Designing a nanobody against a mobile element protein

The target was the mobile element protein of Candidatus Enterovibrio escacola.

Target sequence: METFTLDIDNAPNVRFTGERVANAASFDNQSIGSSYNGQTGRWTELSLYKTKGGKFICHQVGRTRRQDERDRFSGKVSETLEEVKEFFGHRWLSKELYAEASIDDVVEVE

Starting nanobody, numbered sequentially along the chain: QVQLVETGGGLVQPGGSLRLSCTASGFSLSTYPTTWYRQAPGKQRELVAVISPLGIYINYTDSVRGRFTISRDNTKNMVYLQMNSLKPEDTAVYYCNVVSRDSWGQGTQVTVSS

Co-folded model of the target and the binder:
Amino acid sequence: METFTLDIDNAPNVRFTGERVANAASFDNQSIGSSYNGQTGRWTELSLYKTKGGKFICHQVGRTRRQDERDRFSGKVSETLEEVKEFFGHRWLSKELYAEASIDDVVEVE
Amino acid sequence: QVQLVETGGGLVQPGGSLRLSCTASGFSLSTYPTTWYRQAPGKQRELVAVISPLGIYINYTDSVRGRFTISRDNTKNMVYLQMNSLKPEDTAVYYCNVVSRDSWGQGTQVTVSS
């Protein structure tokens, strides 16, 4: 168990005791199949935490190496895995995060 | 100090195959996406292939799609680029890179010539 304090843009910081159960980082290129060199200086980091009290903390950071930009932080305190999936969605990076956390990203169909 | 090491380059005839390898000292490749780039003399470095940390997302530049295969073995801390049906225009120095480290290796030379 560890104490975390997470920044969230335009919101109070979130502090909790718990553990990080997963994280995933994207690559910093926008396109493939063009003559562009691919590097943008920006990437996304996703993190999922579980608190001592049994809640989930979803955190997303838009990282930048560019001098005239700042990192961007968003997050949510979630009670259920459904809320976690609502926050991160179903993009490839989120599926990487779910896989690390052993979360099934499945819709049951009768 | 963090270093990326590319190996497996060489001289090959058109239509031949090579397998490039990328590994790192000082950190684990399995935490980050890995990208292969190439740079021919007098040209800008261009993106060739990308693979996500667990391999769920893979993509290629159009000129190599169907001929090159990117893969990873996280237990060996290795990322590979299998290059088949090589053409003279594939001649370049090939580099692997990871975004969060801003790390570059020396590259490995691939020469496709009759």
């Amino acid at each position: 168990m560890e104490t975390f304090t997470l920044d969230i843009d335009n919101a109070p910081n979130v502090r909790f005791t718990g553990e990080r159960v997963a994280n995933a980082a994207s690559f910093d290129n926008q396109s493939i199949g063009s003559s562009y060199n691919g590097q943008t200086g920006r990437w996304t980091e996703l993190s999922l935490y579980k608190t001592k009290g049994g809640k989930f903390i979803c955190h997303q950071v838009g990282r930048t190496r560019r001098q005239d930009e700042r990192d961007r932080f968003s997050g949510k305190v979630s009670e259920t895995l459904e809320e976690v999936k609502e926050f991160f969605g179903h993009r490839w990076l989120s599926k990487e995060l779910y896989a690390e956390a052993s979360i099934d990203d499945v819709v049951e169909v009768e | 100090q963090v270093q990326l090491v590319e190996t497996g380059g060489g001289l090959v005839q058109p239509g031949g195959s090579l397998r490039l390898s990328c590994t790192a000292s000082g950190f684990s490749l399995s935490t980050y996406p890995t990208t292969w780039y190439r740079q021919a003399p007098g040209k800008q470095r261009e993106l060739v292939a990308v693979i996500s940390p667990l391999g769920i997302y893979i993509n290629y530049t159009d000129s190599v799609r169907g001929r090159f295969t990117i893969s990873r073995d996280n237990t060996k801390n290795m990322v590979y680029l299998q290059m088949n049906s090589l053409k003279p225009e594939d001649t370049a120095v090939y580099y692997c890179n990871v975004v969060s480290r801003d790390s570059w290796g020396q590259g490995t030379q691939v020469t496709v010539s009759s």

Every structure and outcome here was predicted, and none was measured.

1. The first candidate enlarged an aromatic side chain in the binder's CDR2 with Y57W. Y57 had no assignable contacts, since the starting design, the initial reference, could not be placed reliably on the target. Y57W left the nanobody a weaker predicted binder. Its placement was also uncertain, so no contact explained the loss.

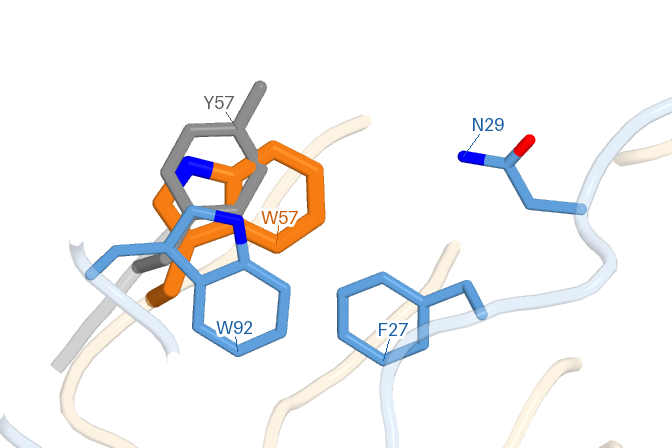
Y57W and target F27, N29 and W92, with the old side chain gray, the new one orange and target residues blue. Dashes in these pictures mark polar contacts in a single prediction; the text follows the consensus of the predictions, so the two can differ.

2. L54D, G55Y and N59D put two acids and a ring into CDR2, at positions with no established partners. For this trio, the computed binding verdict was unfavorable. No dependable pose emerged, and the three effects could not be separated.

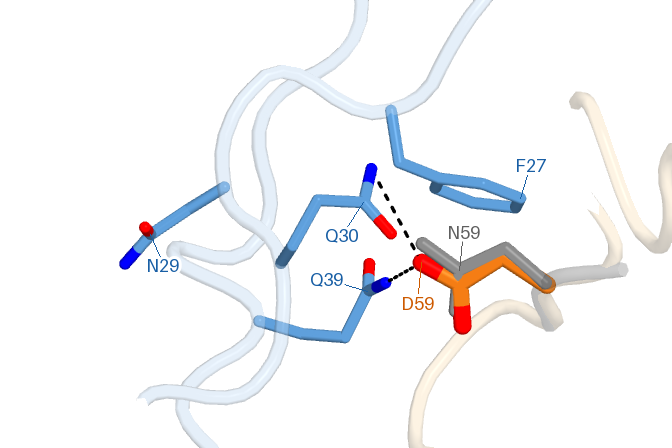
N59D and target F27, N29, Q30 and Q39, with the old binder overlaid on the new pose.

3. Y32F removed a hydroxyl from a CDR1 residue whose contacts were unknown. Carrying it, the binder was expected to attach about as firmly as before, and the starting design remained the reference. F32 made no consistent contact with the target, which may be why the hydroxyl mattered little.

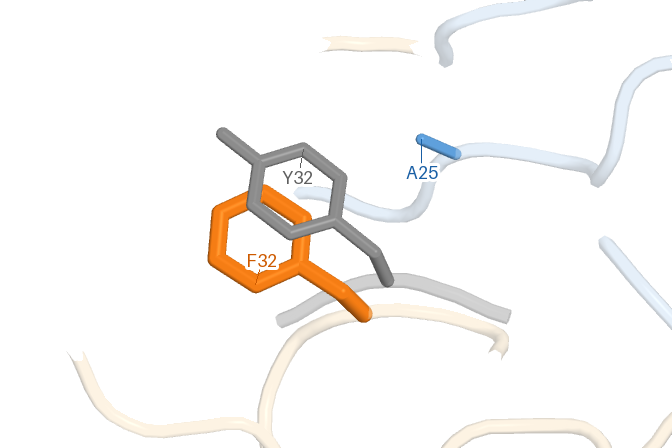
Y32F and target A25.

4. G55A added a methyl group to a CDR2 glycine that likewise had no known partner. Predicted affinity improved, and this candidate became the reference. The binder could now be placed, with A55 grazing target E96. So light a contact hardly explained the gain; alanine may instead have steadied the loop by restricting its backbone.

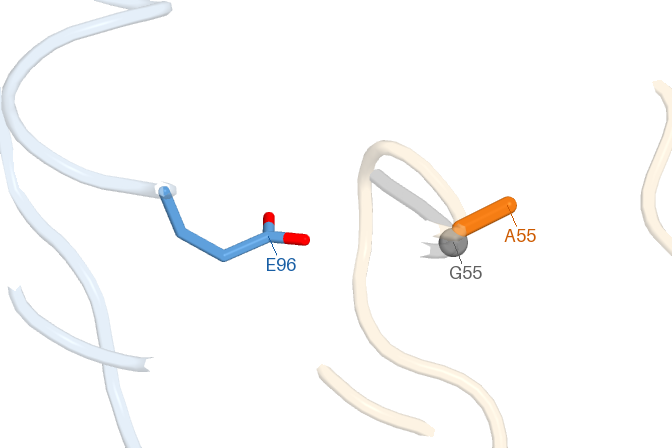
G55A and target E96.

5. S28T and Y32L in CDR1 came with P53K in CDR2. Binder S28 and Y32 had no lasting target contacts, while P53 only brushed target E96. The substitutions left the nanobody a far stronger predicted binder, and all three joined G55A in the new reference. T28 and L32 still lacked steady partners. K53, however, hydrogen-bonded to the side chain and backbone of target N23, formed a salt bridge with target E100, and used its own backbone to hydrogen-bond to target E96. Binder P33, S52 and V99 lost packing against target S26, E96 and F27, respectively. A long, positive side chain bridging a strand and an acidic helical patch was the likeliest source of the gain, although P53K was never tested alone.

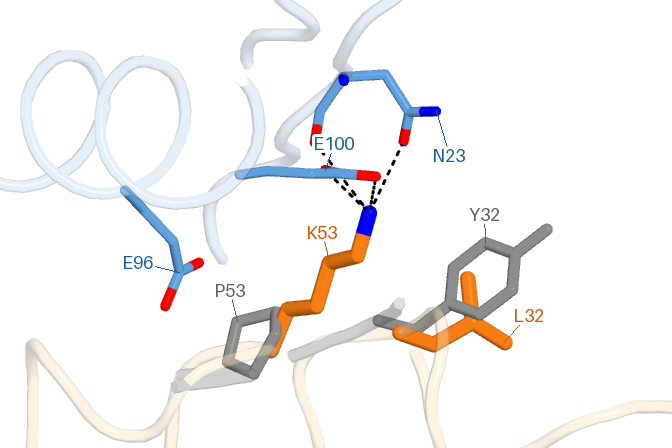
P53K and Y32L with target N23, E96 and E100.

6. N59F replaced a CDR2 amide that rested against I32 in a target loop. Here the predicted verdict on binding was unfavorable. F59 lay against target Y36 instead, as binder L47 now did too. The added packing apparently did not make up for losing the smaller, polar residue beside target I32.

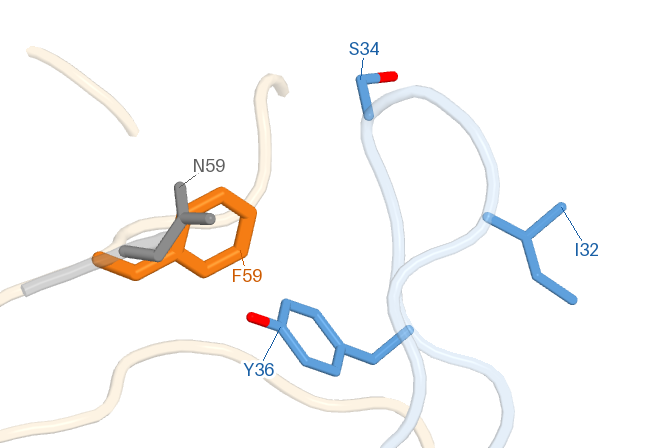
N59F and target I32, S34 and Y36.

7. L54D changed a CDR2 leucine that packed against target E96 and E100 and hydrogen-bonded to E96 through its backbone. With aspartate there, the binder was predicted to attach far less firmly. It no longer had a reliable pose, plausibly because the new carboxylate was repelled by the two glutamates.

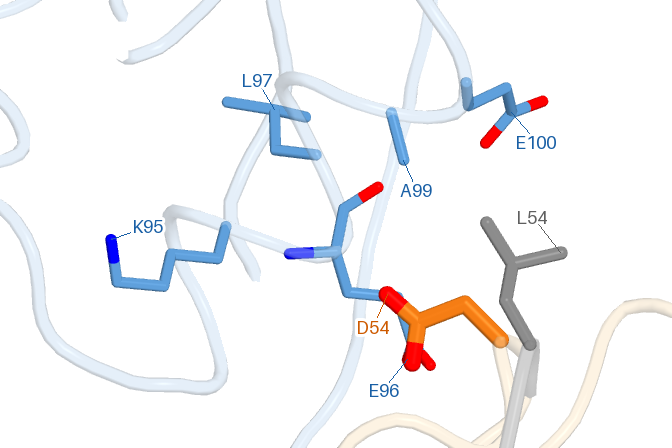
L54D overlaid on the earlier pose, with target K95, E96, L97, A99 and E100.

8. S100E placed an acid in CDR3, where serine had lightly touched target R65. Computed affinity fell far below the reference. The binder shifted, its E100 formed a salt bridge with target R20, and its framework Y37 lost packing against target Q39. The new charge pair seemed to come at the expense of a better overall arrangement.

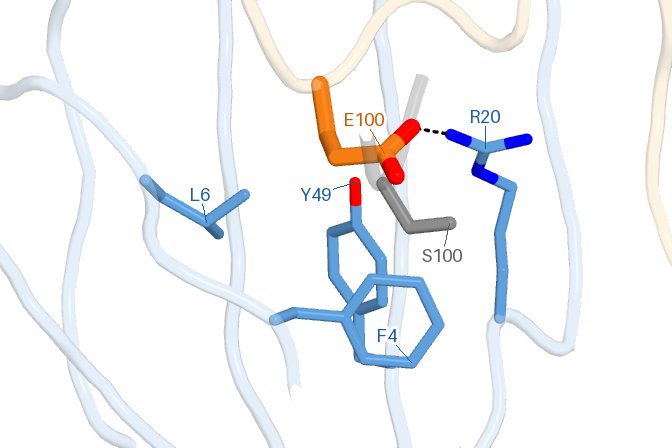
S100E and target F4, L6, R20 and Y49, with the old binder overlaid on the new pose.

9. I51D introduced a charge at a CDR2 position that just reached target F27. It left the nanobody a much weaker predicted binder, with no trustworthy placement. This isoleucine usually points into a nanobody's core, so aspartate may have disturbed the support beneath the loop.

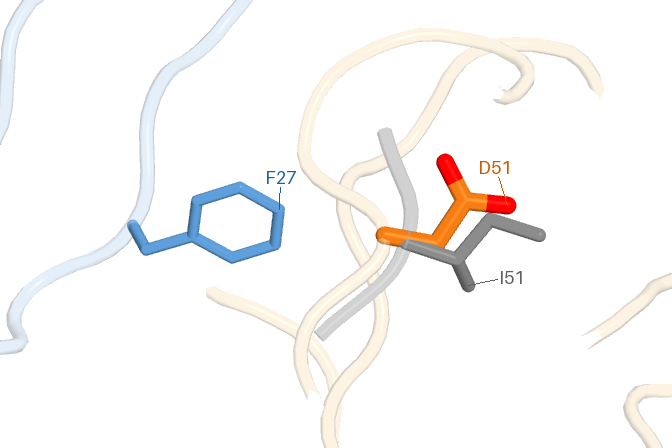
I51D overlaid on the earlier pose, with target F27.

10. S52N and Y57F in CDR2 were combined with V99I in CDR3. Binder S52 had packed against target W92 and hydrogen-bonded to target E96, while Y57 lay against target F27 and W92. V99 had contacted target D28 and W43, its backbone hydrogen-bonding to target R65. The modelled binding verdict on this set was strongly unfavorable. No clear pose remained. Extra bulk at binder position 52 or 99 may have crowded a close fit, but neither substitution was isolated.

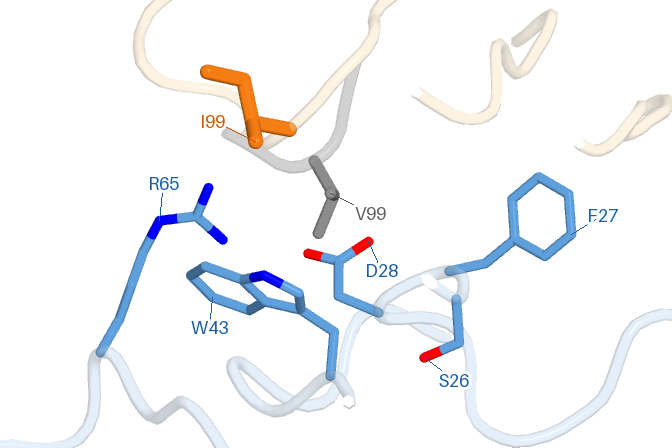
V99I overlaid on the earlier pose, with target S26, F27, D28, W43 and R65.

11. S52P altered only the serine that met target W92 and E96. Carrying proline, the binder was expected to hold far less firmly, and its position became uncertain. Proline has neither a hydroxyl nor a backbone NH, so it probably forfeited the hydrogen bond to target E96 and may also have bent CDR2.

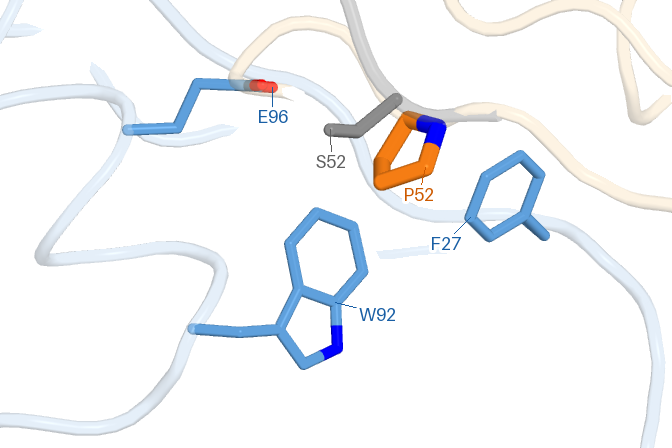
S52P overlaid on the earlier pose, with target F27, W92 and E96.

12. T34D, Y57F and R101K changed one residue in each CDR. Binder T34 had skimmed target F27, Y57 had packed against target F27 and W92, and R101 had grazed target R65. Predicted affinity declined steeply from the reference, and no contacts could be assigned. T34D was the most suspect, since it put a charge near a hydrophobic ring while the other two were conservative, but it was not tested separately.

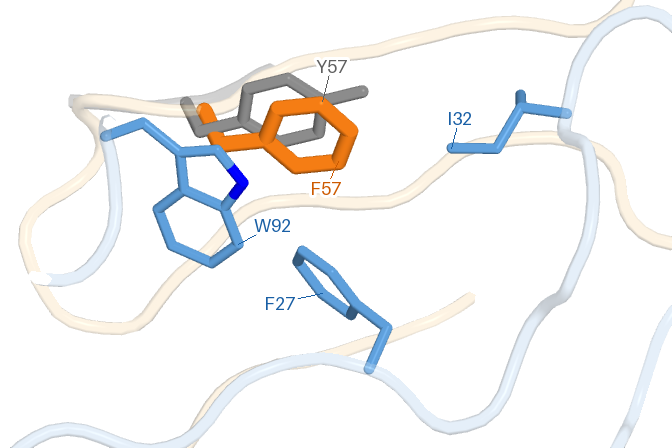
Y57F overlaid on the earlier pose, with target F27, I32 and W92.

13. Y57F alone removed the hydroxyl from the ring lying against target F27 and W92. It left the nanobody about as good a predicted binder and was not carried forward. F57 kept both contacts, and the backbone of binder A55 gained a hydrogen bond to target E96. The ring thus seemed sufficient, pointing to the accompanying substitutions as the trouble in candidates 10 and 12.

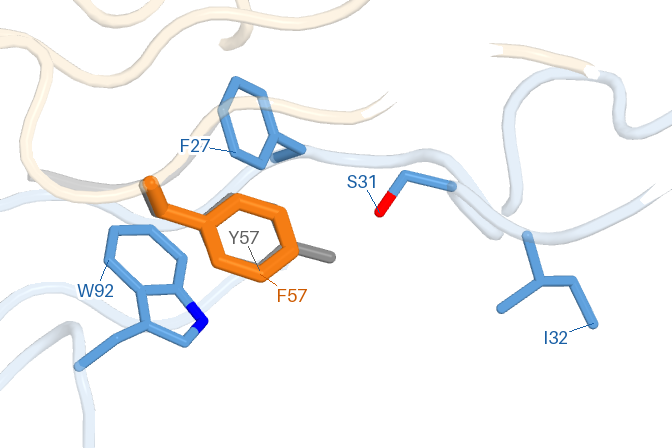
Y57F and target F27, S31, I32 and W92.

14. P33S replaced the CDR1 proline that sat against target A25 and F27. For serine, the computed binding verdict was very unfavorable, and the model found no convincing pose. A small polar residue probably supplied neither proline's nonpolar surface nor its backbone rigidity.

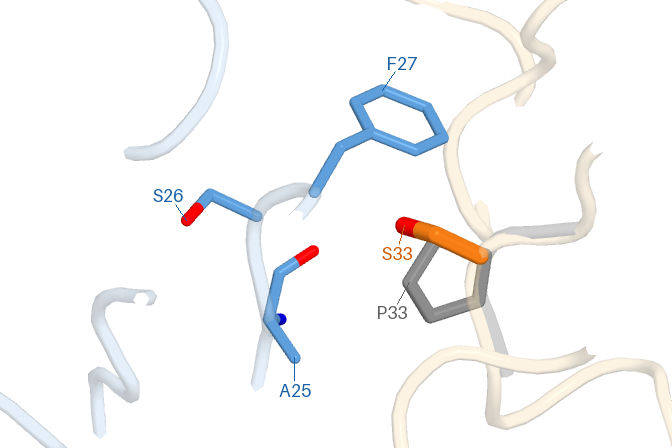
P33S overlaid on the earlier pose, with target A25, S26 and F27.

15. P33E put an acid in place of the same proline beside target A25 and F27. With it, the binder was predicted to attach much less firmly. E33 still met target F27 but no longer A25, suggesting that a flexible, charged chain fitted this nonpolar patch poorly.

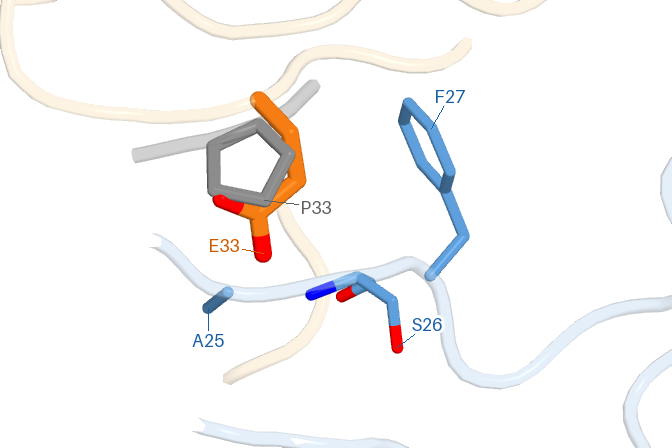
P33E and target A25, S26 and F27.

16. I51P and Y57N in CDR2 accompanied R101I in CDR3. Binder I51 and R101 had made marginal contact with target F27 and R65, respectively, while Y57 leaned on target F27 and W92. Modelled affinity dropped far below the reference, with no reliable placement. Losing the aromatic ring or forcing proline into the base of CDR2 could each have contributed.

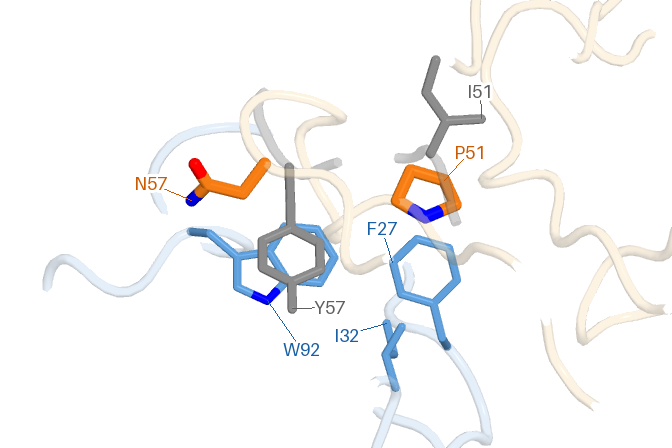
Y57N and I51P overlaid on the earlier pose, with target F27, I32 and W92.

17. S52D, K53Y and Y57V replaced three CDR2 residues that together engaged target N23, F27, W92, E96 and E100. They left the nanobody a far weaker predicted binder. No pose was dependable, but the chemistry suggested several causes: an acid beside target E96, no positive partner for target E100, and no ring at binder position 57.

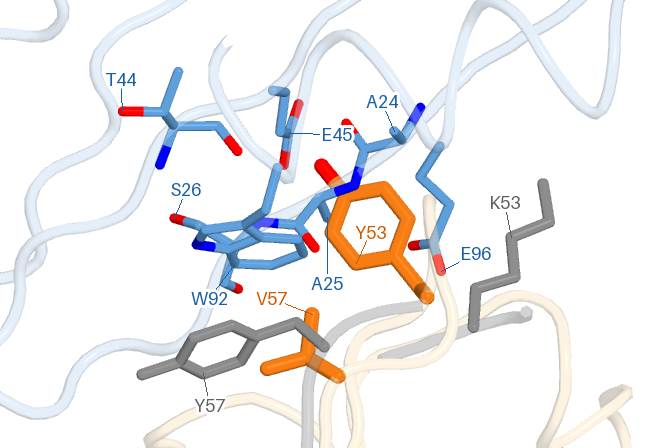
K53Y and Y57V overlaid on the earlier pose, with target A24, A25, S26, T44, E45, W92 and E96.

18. K53Y and L54H in CDR2 came with V99K in CDR3. Binder K53 had bonded to target N23, E96 and E100, L54 had met the same glutamates, and V99 had contacted target D28, W43 and R65. The predicted binding verdict was unfavorable. Y53 kept only its backbone hydrogen bond to target E96. H54 preserved leucine's contacts, added packing against target A99, and hydrogen-bonded to the side chain and backbone of target E100. K99 retained valine's packing but lost the bond to target R65. Elsewhere, binder T31 gained a hydrogen bond to target N23, binder S52 and I56 gained packing against target E96 and W92, respectively, and binder Y37 lost its packing against target Q39. The additions apparently could not repay the losses, which included the salt bridge.

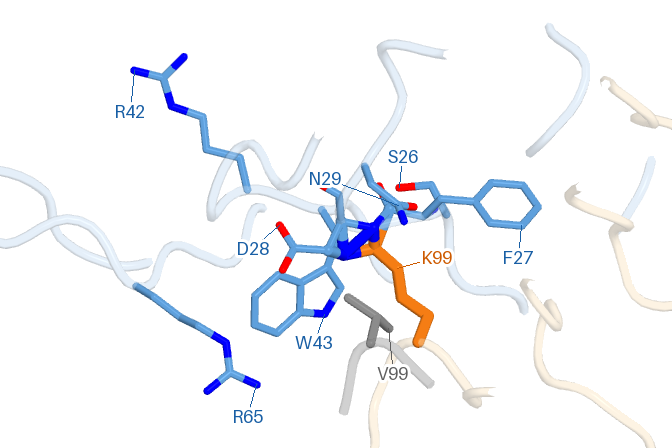
V99K and target S26, F27, D28, N29, R42, W43 and R65.

19. P33K placed a positive charge where the CDR1 proline met target A25 and F27. Carrying lysine, the binder was expected to attach far less firmly and could not be positioned with confidence. Since neutral, acidic and basic replacements all fared badly, the loss of proline's compact nonpolar ring was the likely common cause.

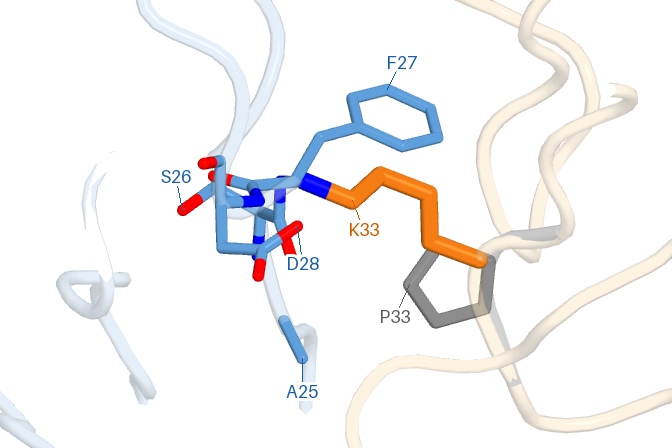
P33K overlaid on the earlier pose, with target A25, S26, F27 and D28.

The best design overall was candidate 5, carrying S28T, Y32L, P53K and G55A. It was predicted to bind far better than the starting design, with moderate confidence in its modelled interface.

Final sequence: QVQLVETGGGLVQPGGSLRLSCTASGFTLSTLPTTWYRQAPGKQRELVAVISKLAIYINYTDSVRGRFTISRDNTKNMVYLQMNSLKPEDTAVYYCNVVSRDSWGQGTQVTVSS

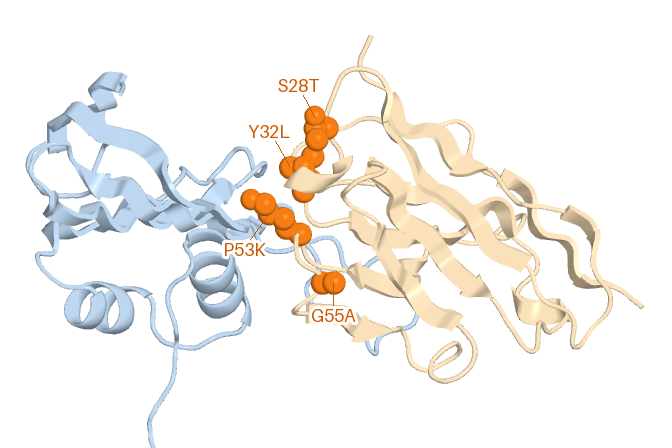
The whole final complex, with the target pale blue, the binder pale orange and side chains that differ from the start as orange spheres.

The predictions favored a binder whose CDR2 complemented the target's acidic E96 and E100: a small hydrogen-bonding serine at 52, lysine at 53, leucine at 54 and alanine rather than glycine at 55. Around target A25, F27 and W92, they favored proline at binder position 33 and an aromatic ring at 57, where tyrosine and phenylalanine served about equally. Binder N59 against target I32 and V99 against target D28 and W43 extended the interface, supported by framework residues such as Y37, which hydrogen-bonded to target N29 and Q39.

The predictions argued against acids at binder positions 51, 54 and 100, proline at 52, phenylalanine at 59, and polar or charged replacements for P33. They also favored preserving the established contacts, since candidates 6, 8 and 18 all made new ones and still lost predicted affinity.